Interviewer: The target is prefoldin subunit 1 from Micromonas, possibly just one domain of it. Prefoldin is a chaperone that helps newly made proteins such as actin and tubulin to fold. The binder is a minibinder of 76 residues. Here are the two chains.

Target sequence: MAASEESDAMKQFKELQSKYIETTQRNKRLKDIVLKSKQDIHRAALTGTELSNLPEDIPCYEPVGRSFIREPVATIMSKLQDTVKKAGEEIEKAEGQSVHLQKVLNETETNIRELLAANPGLQEELMKNGYVQ

Starting binder sequence: MLEQALERAEELLDYLEKNGGDSEDNKEKIEIARENVEAAKEALESADEGDEDAAIEIMIRLIIANYALNEVADDQ

Folding the sequences together gives this model.
Amino acid sequence: MAASEESDAMKQFKELQSKYIETTQRNKRLKDIVLKSKQDIHRAALTGTELSNLPEDIPCYEPVGRSFIREPVATIMSKLQDTVKKAGEEIEKAEGQSVHLQKVLNETETNIRELLAANPGLQEELMKNGYVQ
Amino acid sequence: MLEQALERAEELLDYLEKNGGDSEDNKEKIEIARENVEAAKEALESADEGDEDAAIEIMIRLIIANYALNEVADDQ
């Protein structure tokens, strides 16, 4: 069974590879959160601008499921402000996590590069197992 | 030989881009693979003969890409 047994370098490589992919996926999802949150802020700003131009007593309606509820303009403006605040907080959190994940990605890539450089047999093993064919 | 491995990875990438399903996880993995295939191609274009650093770069990019693509293929 010696021909089928993985080297320690190959096991370590697979661990680093899995970490790289997983961390990259997490970082992409955080960037999507930032994009969606920025879109929420943009939409809220447009809506707030339109409402600020309306008379205070104009009836406004807000969706609740498939229906609408009449709301004072001031209440709708307050909800828009809450939306902007929460989206901003989410952006700050996601960007901080993304900075950290980028550092982890850089470290993981460096570890992969060093592992390959230190283990010439690993390159041959990777070719044999179809990772570089 | 790295050129042949790059061609195979790009063929698998092209196939899975069309046939890899609608899973968001698989779409993310395909995108990761594309980024790394393109990085490998750029490293190959910039390499002179005997450039060991470029060969290592190409190897790393191909391995990342193939790992991601194999996960998508196994999910099918």

How does the starting design sit on the target?

Designer: Three binder helices lie against the target's helices and the loop near its C-terminal end. In binder helix 1, Ala5 touches the target's Val132 and Gln133. Helix 2 is mostly electrostatic: the binder's Asp25, Glu28, Glu31 and Glu35 face the target's Gln25, Lys28 and Arg29, with the binder's Ile32 resting among the target's Ile21, Thr24 and Lys28. Helix 3 supplies most of the greasy contact, through the binder's Met59, Ile60, Ile63, Ile64 and Tyr67. At its edge, the binder's Glu57 and Arg61 pair with the target's Arg113 and Glu109.

Interviewer: How firm is all this?

Designer: The structures are modelled, and each verdict on binding is a prediction calculated from the modelled interface, not a measurement.

Interviewer: The first step is Ala5→Asp, in helix 1. What does a negative charge do there?

Designer: It is predicted to be deleterious, so the starting design remains the best design so far. Alanine makes a small contact with the target's Val132 and Gln133. The model cannot place the aspartate with any certainty. A likely reason is that a charged group gains nothing beside a nonpolar valine.

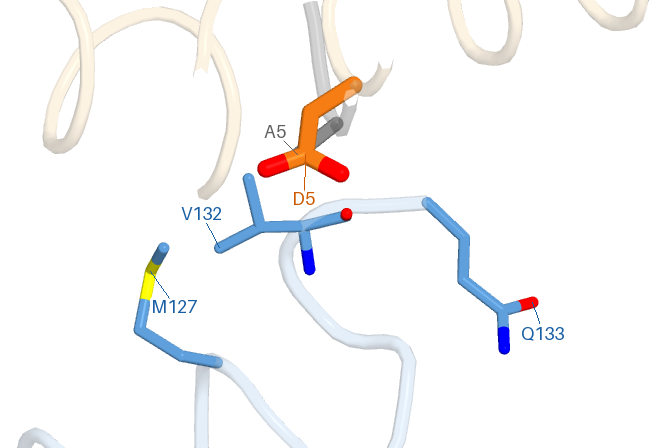
Ala5→Asp, with the old side chain in gray, the new one in orange and the target's Met127, Val132 and Gln133 in blue. Here and below, any dashes link polar atoms that lie close in one sampled model; the discussion ignores those that don't recur across predictions.

Interviewer: The next step moves to the middle of helix 3, with Ile64→Leu. Can such a small change in shape matter?

Designer: This substitution is predicted to be beneficial, and it is carried forward. Isoleucine touches only the target's Tyr20, while leucine reaches both Tyr20 and Gln17. Elsewhere, the binder's Asn36 gains a hydrogen bond to Tyr20, and the binder's Glu57 no longer sits close to the target's Glu109, which has the same charge. Both side chains are greasy and equal in size, so the gain probably comes from how leucine's shape fits.

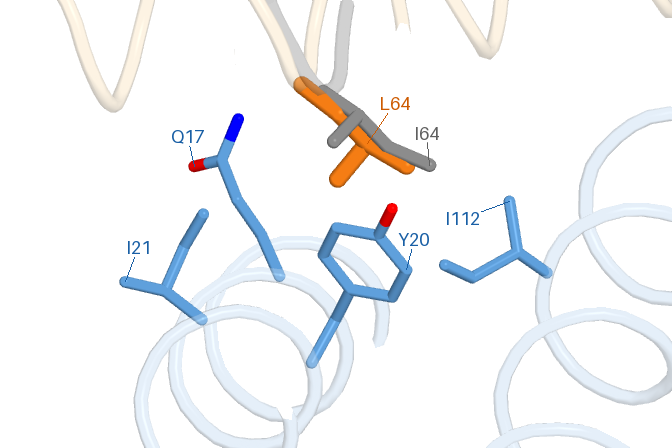
Ile64→Leu, shown with the target's Gln17, Tyr20, Ile21 and Ile112.

Interviewer: Now the very first residue, in the loop before helix 1: Met1→Ser. What becomes of its contact?

Designer: The contact goes, yet the substitution is predicted to be beneficial, and serine joins the best design so far. Methionine lies against the target's Met127, whereas serine has no lasting contact with the target. The backbone hydrogen bond from the binder's Ile63 to the target's Gln17 disappears too. These changes are losses, so the contacts do not explain the improvement.

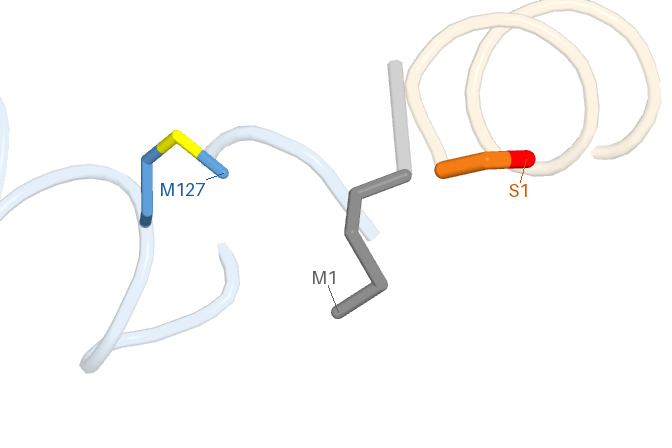
Met1→Ser, shown with the target's Met127.

Interviewer: Back to position 5 in helix 1, this time with Ala5→Phe. Does a large greasy side chain do better there?

Designer: No, it is predicted to be strongly deleterious, and alanine stays. The phenylalanine leaves the target's Val132 and Gln133 and leans on Tyr131 instead. The binder's Lys29 picks up a contact with the target's Ile21, but the binder's Leu64 loses its contact with Gln17. Phenylalanine is greasy where aspartate is charged, and both fare worse than alanine. The position probably has little room, as well as no use for a charge.

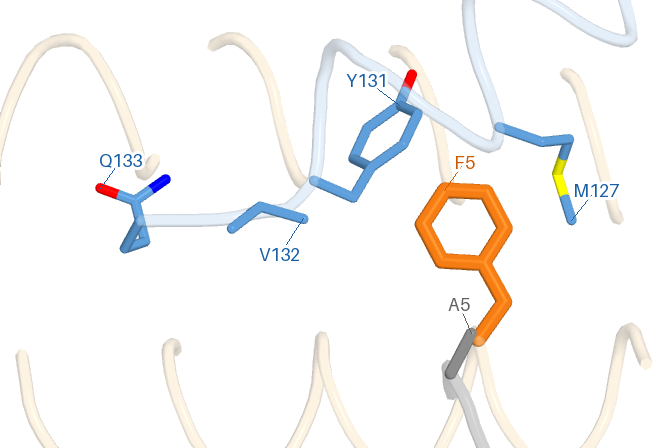
Ala5→Phe, shown with the target's Met127, Tyr131, Val132 and Gln133.

Interviewer: Helix 2 next, with Asp25→Tyr. What is the aspartate doing before the change?

Designer: It forms a hydrogen bond with the target's Gln25 and a salt bridge with the target's Arg29. Replacing it is predicted to be strongly deleterious, so aspartate is kept. The model finds no dependable position for the tyrosine, and both polar contacts are gone. The likely cause is that a bulky, uncharged ring cannot stand in for a compact acid facing an arginine.

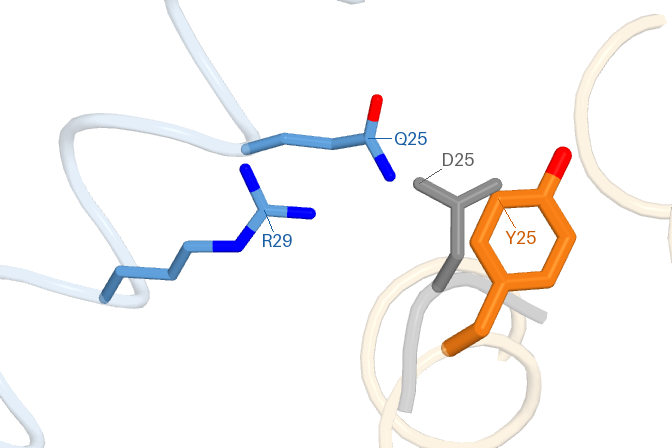
Asp25→Tyr, shown with the target's Gln25 and Arg29.

Interviewer: Position 64 in helix 3 again, now with Leu64→Phe. Does an aromatic ring suit the target's Tyr20?

Designer: The prediction is deleterious, and leucine holds its place. Phenylalanine still touches Tyr20 but trades the target's Gln17 for Ile112. Around it, the binder's Leu62 gains a contact with the target's Val132, the binder's Asn66 hydrogen-bonds to that residue's backbone, and the binder's Ile63 comes away from the target's Leu126. The wider ring probably disturbs neighbors that leucine leaves in place.

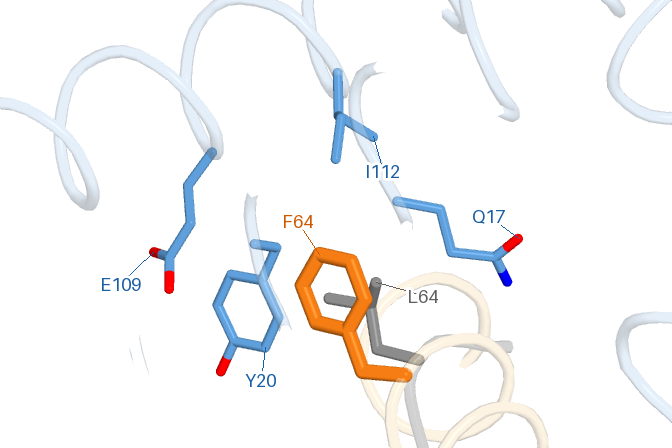
Leu64→Phe, shown with the target's Gln17, Tyr20, Glu109 and Ile112.

Interviewer: And Leu64→Tyr, which adds a hydroxyl to that ring?

Designer: Here the substitution is predicted to be strongly deleterious, and the best design so far is unchanged. Tyrosine makes the same swap, keeping Tyr20 and exchanging Gln17 for Ile112. The binder's Leu62 and Ile63 gain contacts with the target's Val132 and Gln17. Against that, the binder's Ile32 loses the target's Ile21, Asn36 loses its hydrogen bond to Tyr20, and Ile63 loses Leu126. Both rings fall short of leucine, which again suggests that size is the difficulty, and the added polar group appears to be no help.

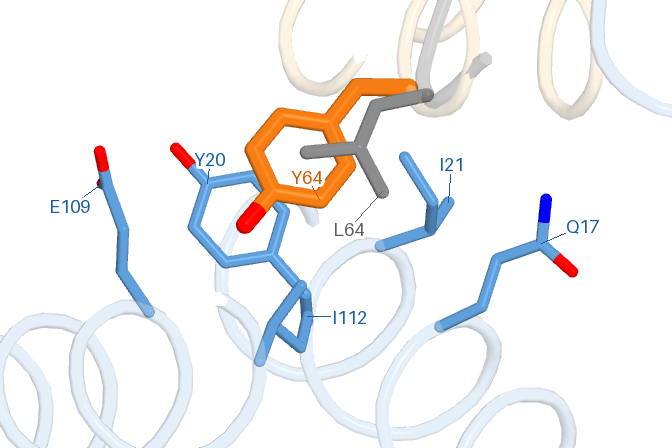
Leu64→Tyr, shown with the target's Gln17, Tyr20, Ile21, Glu109 and Ile112.

Interviewer: Ile32→Gln puts a polar side chain in helix 2, among the target's Ile21, Thr24 and Lys28. How does that fare?

Designer: It is predicted to be deleterious, so isoleucine stays. Glutamine keeps only the contact with Thr24. The damage spreads along the helix: the binder's Asp25 loses its bonds to the target's Gln25 and Arg29, and Glu28 loses its hydrogen bond to Gln25. The binder's Ile56 does gain contacts with the target's Arg113, Leu116 and Ala117. The simplest reading is that a polar side chain is a poor replacement for a greasy one beside Ile21.

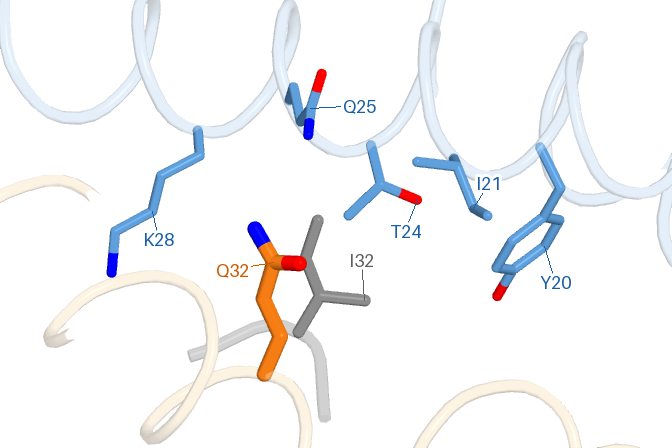
Ile32→Gln, shown with the target's Tyr20, Ile21, Thr24, Gln25 and Lys28.

Interviewer: Next is Ile63→Gly, in helix 3. Isoleucine there touches the target's Phe13, Leu126, Tyr131 and Val132, and glycine has no side chain at all. What happens?

Designer: The substitution is predicted to be strongly beneficial, and glycine is carried forward. All four of those contacts vanish. In their place, the backbone at position 63 hydrogen-bonds to the target's Gln17, the binder's Leu2 meets the target's Met127, and Leu64 adds the target's Ile21. There are costs: Asn36 loses its bond to Tyr20, the binder's Tyr67 leaves Ile21, and Glu57 is again close to the target's like-charged Glu109. Perhaps removing the bulk lets the surrounding residues settle better, though the contact changes alone hardly account for so large an effect.

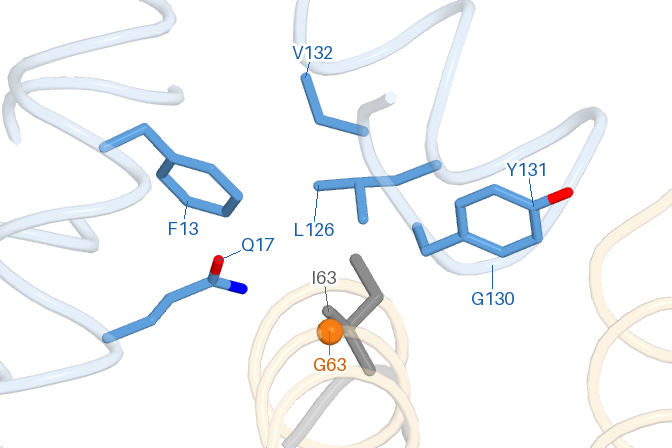
Ile63→Gly, shown with the target's Phe13, Gln17, Leu126, Gly130, Tyr131 and Val132.

Interviewer: Glu57→Asp shortens an acid at the start of helix 3's contact with the target. Does the length matter?

Designer: Apparently not much, as this is predicted to be neutral, and glutamate is retained. Either acid forms a salt bridge with the target's Arg113. Aspartate is no longer close to the target's Glu109, and the binder's Arg61 is no longer near Arg113, which carries the same charge. The preserved charge pairing probably explains the even result.

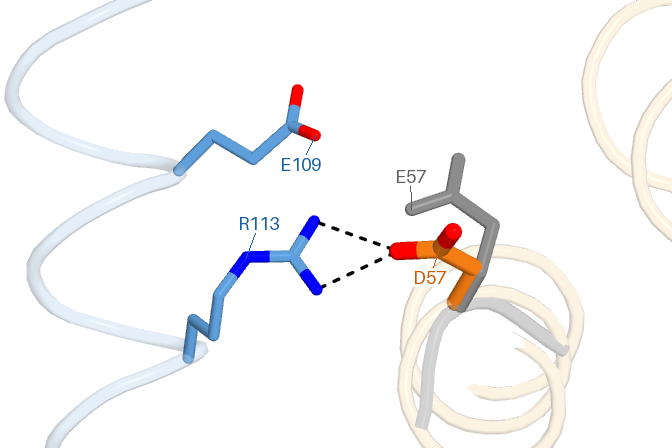
Glu57→Asp, shown with the target's Glu109 and Arg113.

Interviewer: What about Asp53→Glu, earlier in the same helix?

Designer: No real change is expected: the prediction is neutral, and aspartate stays. Neither side chain has a lasting contact with the target, and the charge is the same, so there is little for the swap to alter.

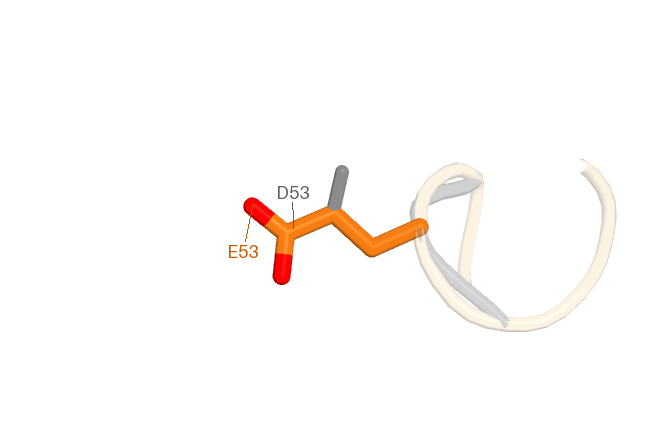
Asp53→Glu, where no target residue is close enough to be drawn.

Interviewer: Asn66→Ala removes a polar group from helix 3, near the target's loop. Is its hydrogen bond needed?

Designer: Seemingly it is not, since the substitution is predicted to be neutral. The best design so far keeps asparagine, whose side chain bonds to the backbone of the target's Gly130 and touches Tyr131. Alanine gives up the bond but still touches Tyr131. The binder's Leu12 also gains Val132, and Ile56 gains Leu116 and Ala117. Those new contacts may offset the lost bond.

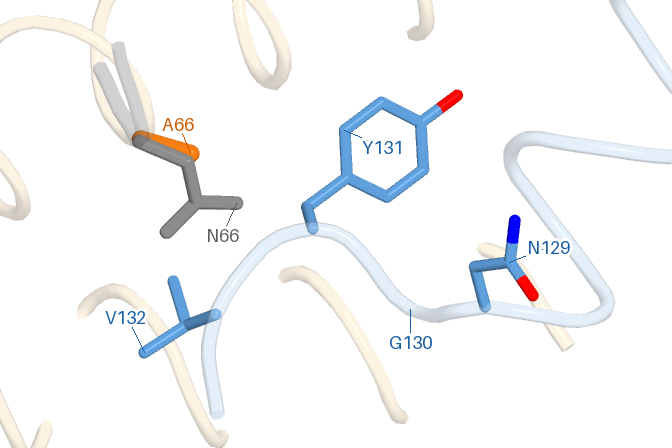
Asn66→Ala, shown with the target's Asn129, Gly130, Tyr131 and Val132.

Interviewer: Near the far end of helix 3 comes Ala73→His. Does the larger side chain find anything to touch?

Designer: It finds nothing lasting, and neither did alanine. The step is predicted to be neutral, and alanine remains. The site seems to lie outside the interface.

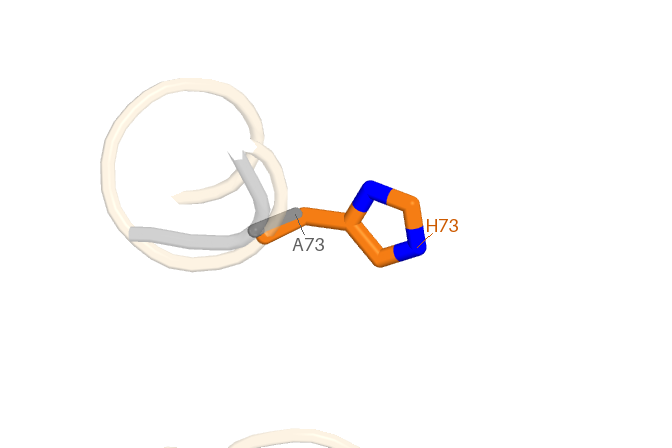
Ala73→His, where no target residue is close enough to be drawn.

Interviewer: Position 25 in helix 2 returns with Asp25→Asn, which is close in size but has no charge. Is the salt bridge essential?

Designer: The prediction is neutral, so aspartate stays, but the charge does not look essential. Asparagine loses the salt bridge yet hydrogen-bonds to both of the target's residues, Gln25 and Arg29. Set beside the tyrosine result, this suggests that a compact polar side chain is what counts.

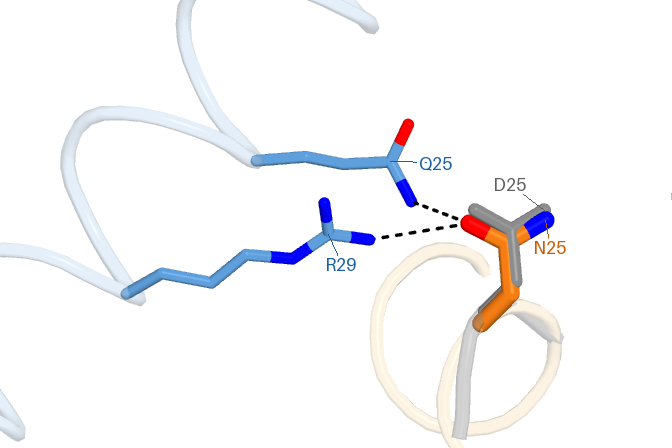
Asp25→Asn, shown with the target's Gln25 and Arg29.

Interviewer: Then Glu71→Tyr, late in helix 3. Does an aromatic residue help there?

Designer: It is predicted to be neutral, and glutamate is kept. Neither residue holds a steady contact with the target. In helix 2, the binder's Glu28 gains packing against the target's Gln25, while Lys29 gains a contact with Ile21 and a hydrogen bond to Gln25. These additions bring no predicted advantage, and the contacts do not show why.

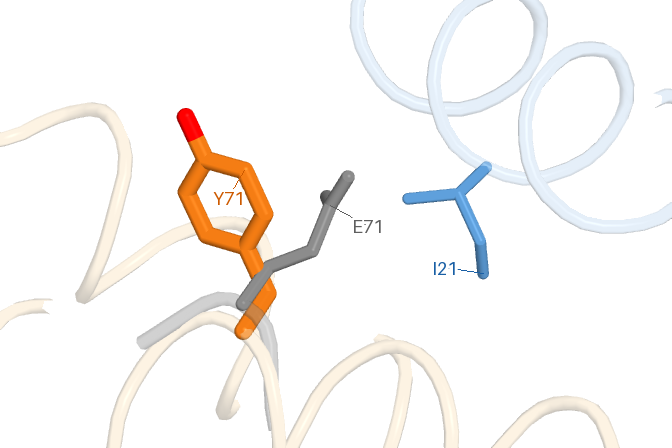
Glu71→Tyr, shown with the target's Ile21.

Interviewer: And Glu31→Asp, facing the target's Lys28 from helix 2?

Designer: This one also is predicted to be neutral, leaving glutamate in place. Glutamate forms a salt bridge with Lys28, while the shorter aspartate makes only marginal contact. The binder's Glu35 pairs with the same lysine in the starting design, which may be why the weakening costs so little.

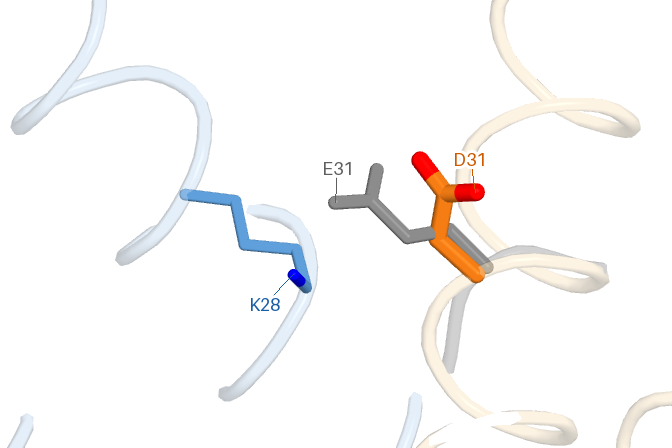
Glu31→Asp, shown with the target's Lys28.

Interviewer: Which design stands at the end?

Designer: The overall best is the start plus three substitutions: Ile64→Leu, Met1→Ser and Ile63→Gly. Its predicted improvement over the start is large, with the glycine step the biggest single gain. Whether it truly binds is unknown.

Final binder sequence: SLEQALERAEELLDYLEKNGGDSEDNKEKIEIARENVEAAKEALESADEGDEDAAIEIMIRLGLANYALNEVADDQ

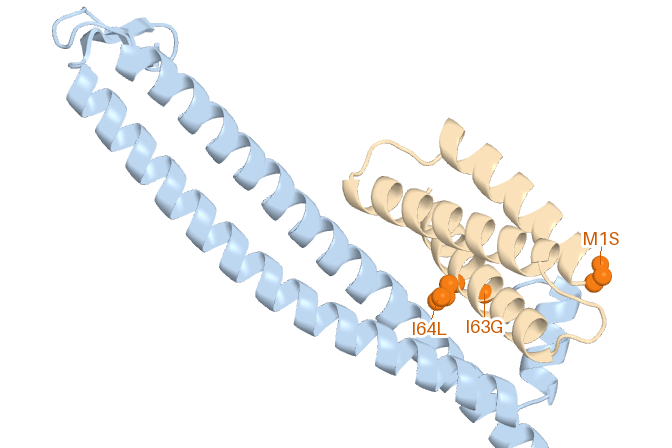
The whole final complex, with the target in pale blue, the binder in pale orange and the side chains at Ser1, Gly63 and Leu64 as orange spheres.

Interviewer: So what does this target want from a binder?

Designer: The predictions favor a greasy core flanked by acids. At the core, position 64 wants leucine against the target's Gln17 and Tyr20: isoleucine is weaker, and aromatic rings are worse still or no better. Position 32 wants a greasy side chain such as isoleucine beside Ile21, Thr24 and Lys28, and glutamine is a poor substitute.

Facing the target's basic residues, position 25 accepts aspartate or asparagine but not bulky tyrosine. Positions 31 and 57 tolerate either acid, opposite Lys28 and Arg113. Glu28 and Glu35 also pair with basic residues, though neither is tested.

Space matters as much as chemistry. Position 5 favors small, uncharged alanine over aspartate or phenylalanine, and position 63 strongly favors glycine over isoleucine, even at the price of several contacts. Serine is preferred to methionine at position 1, for reasons the contacts leave open. Asparagine and alanine serve equally at position 66, and the changes tried at 53, 71 and 73, away from the target, make no predicted difference. The main things to avoid are bulk where the fit is close, and polar or charged groups against greasy patches.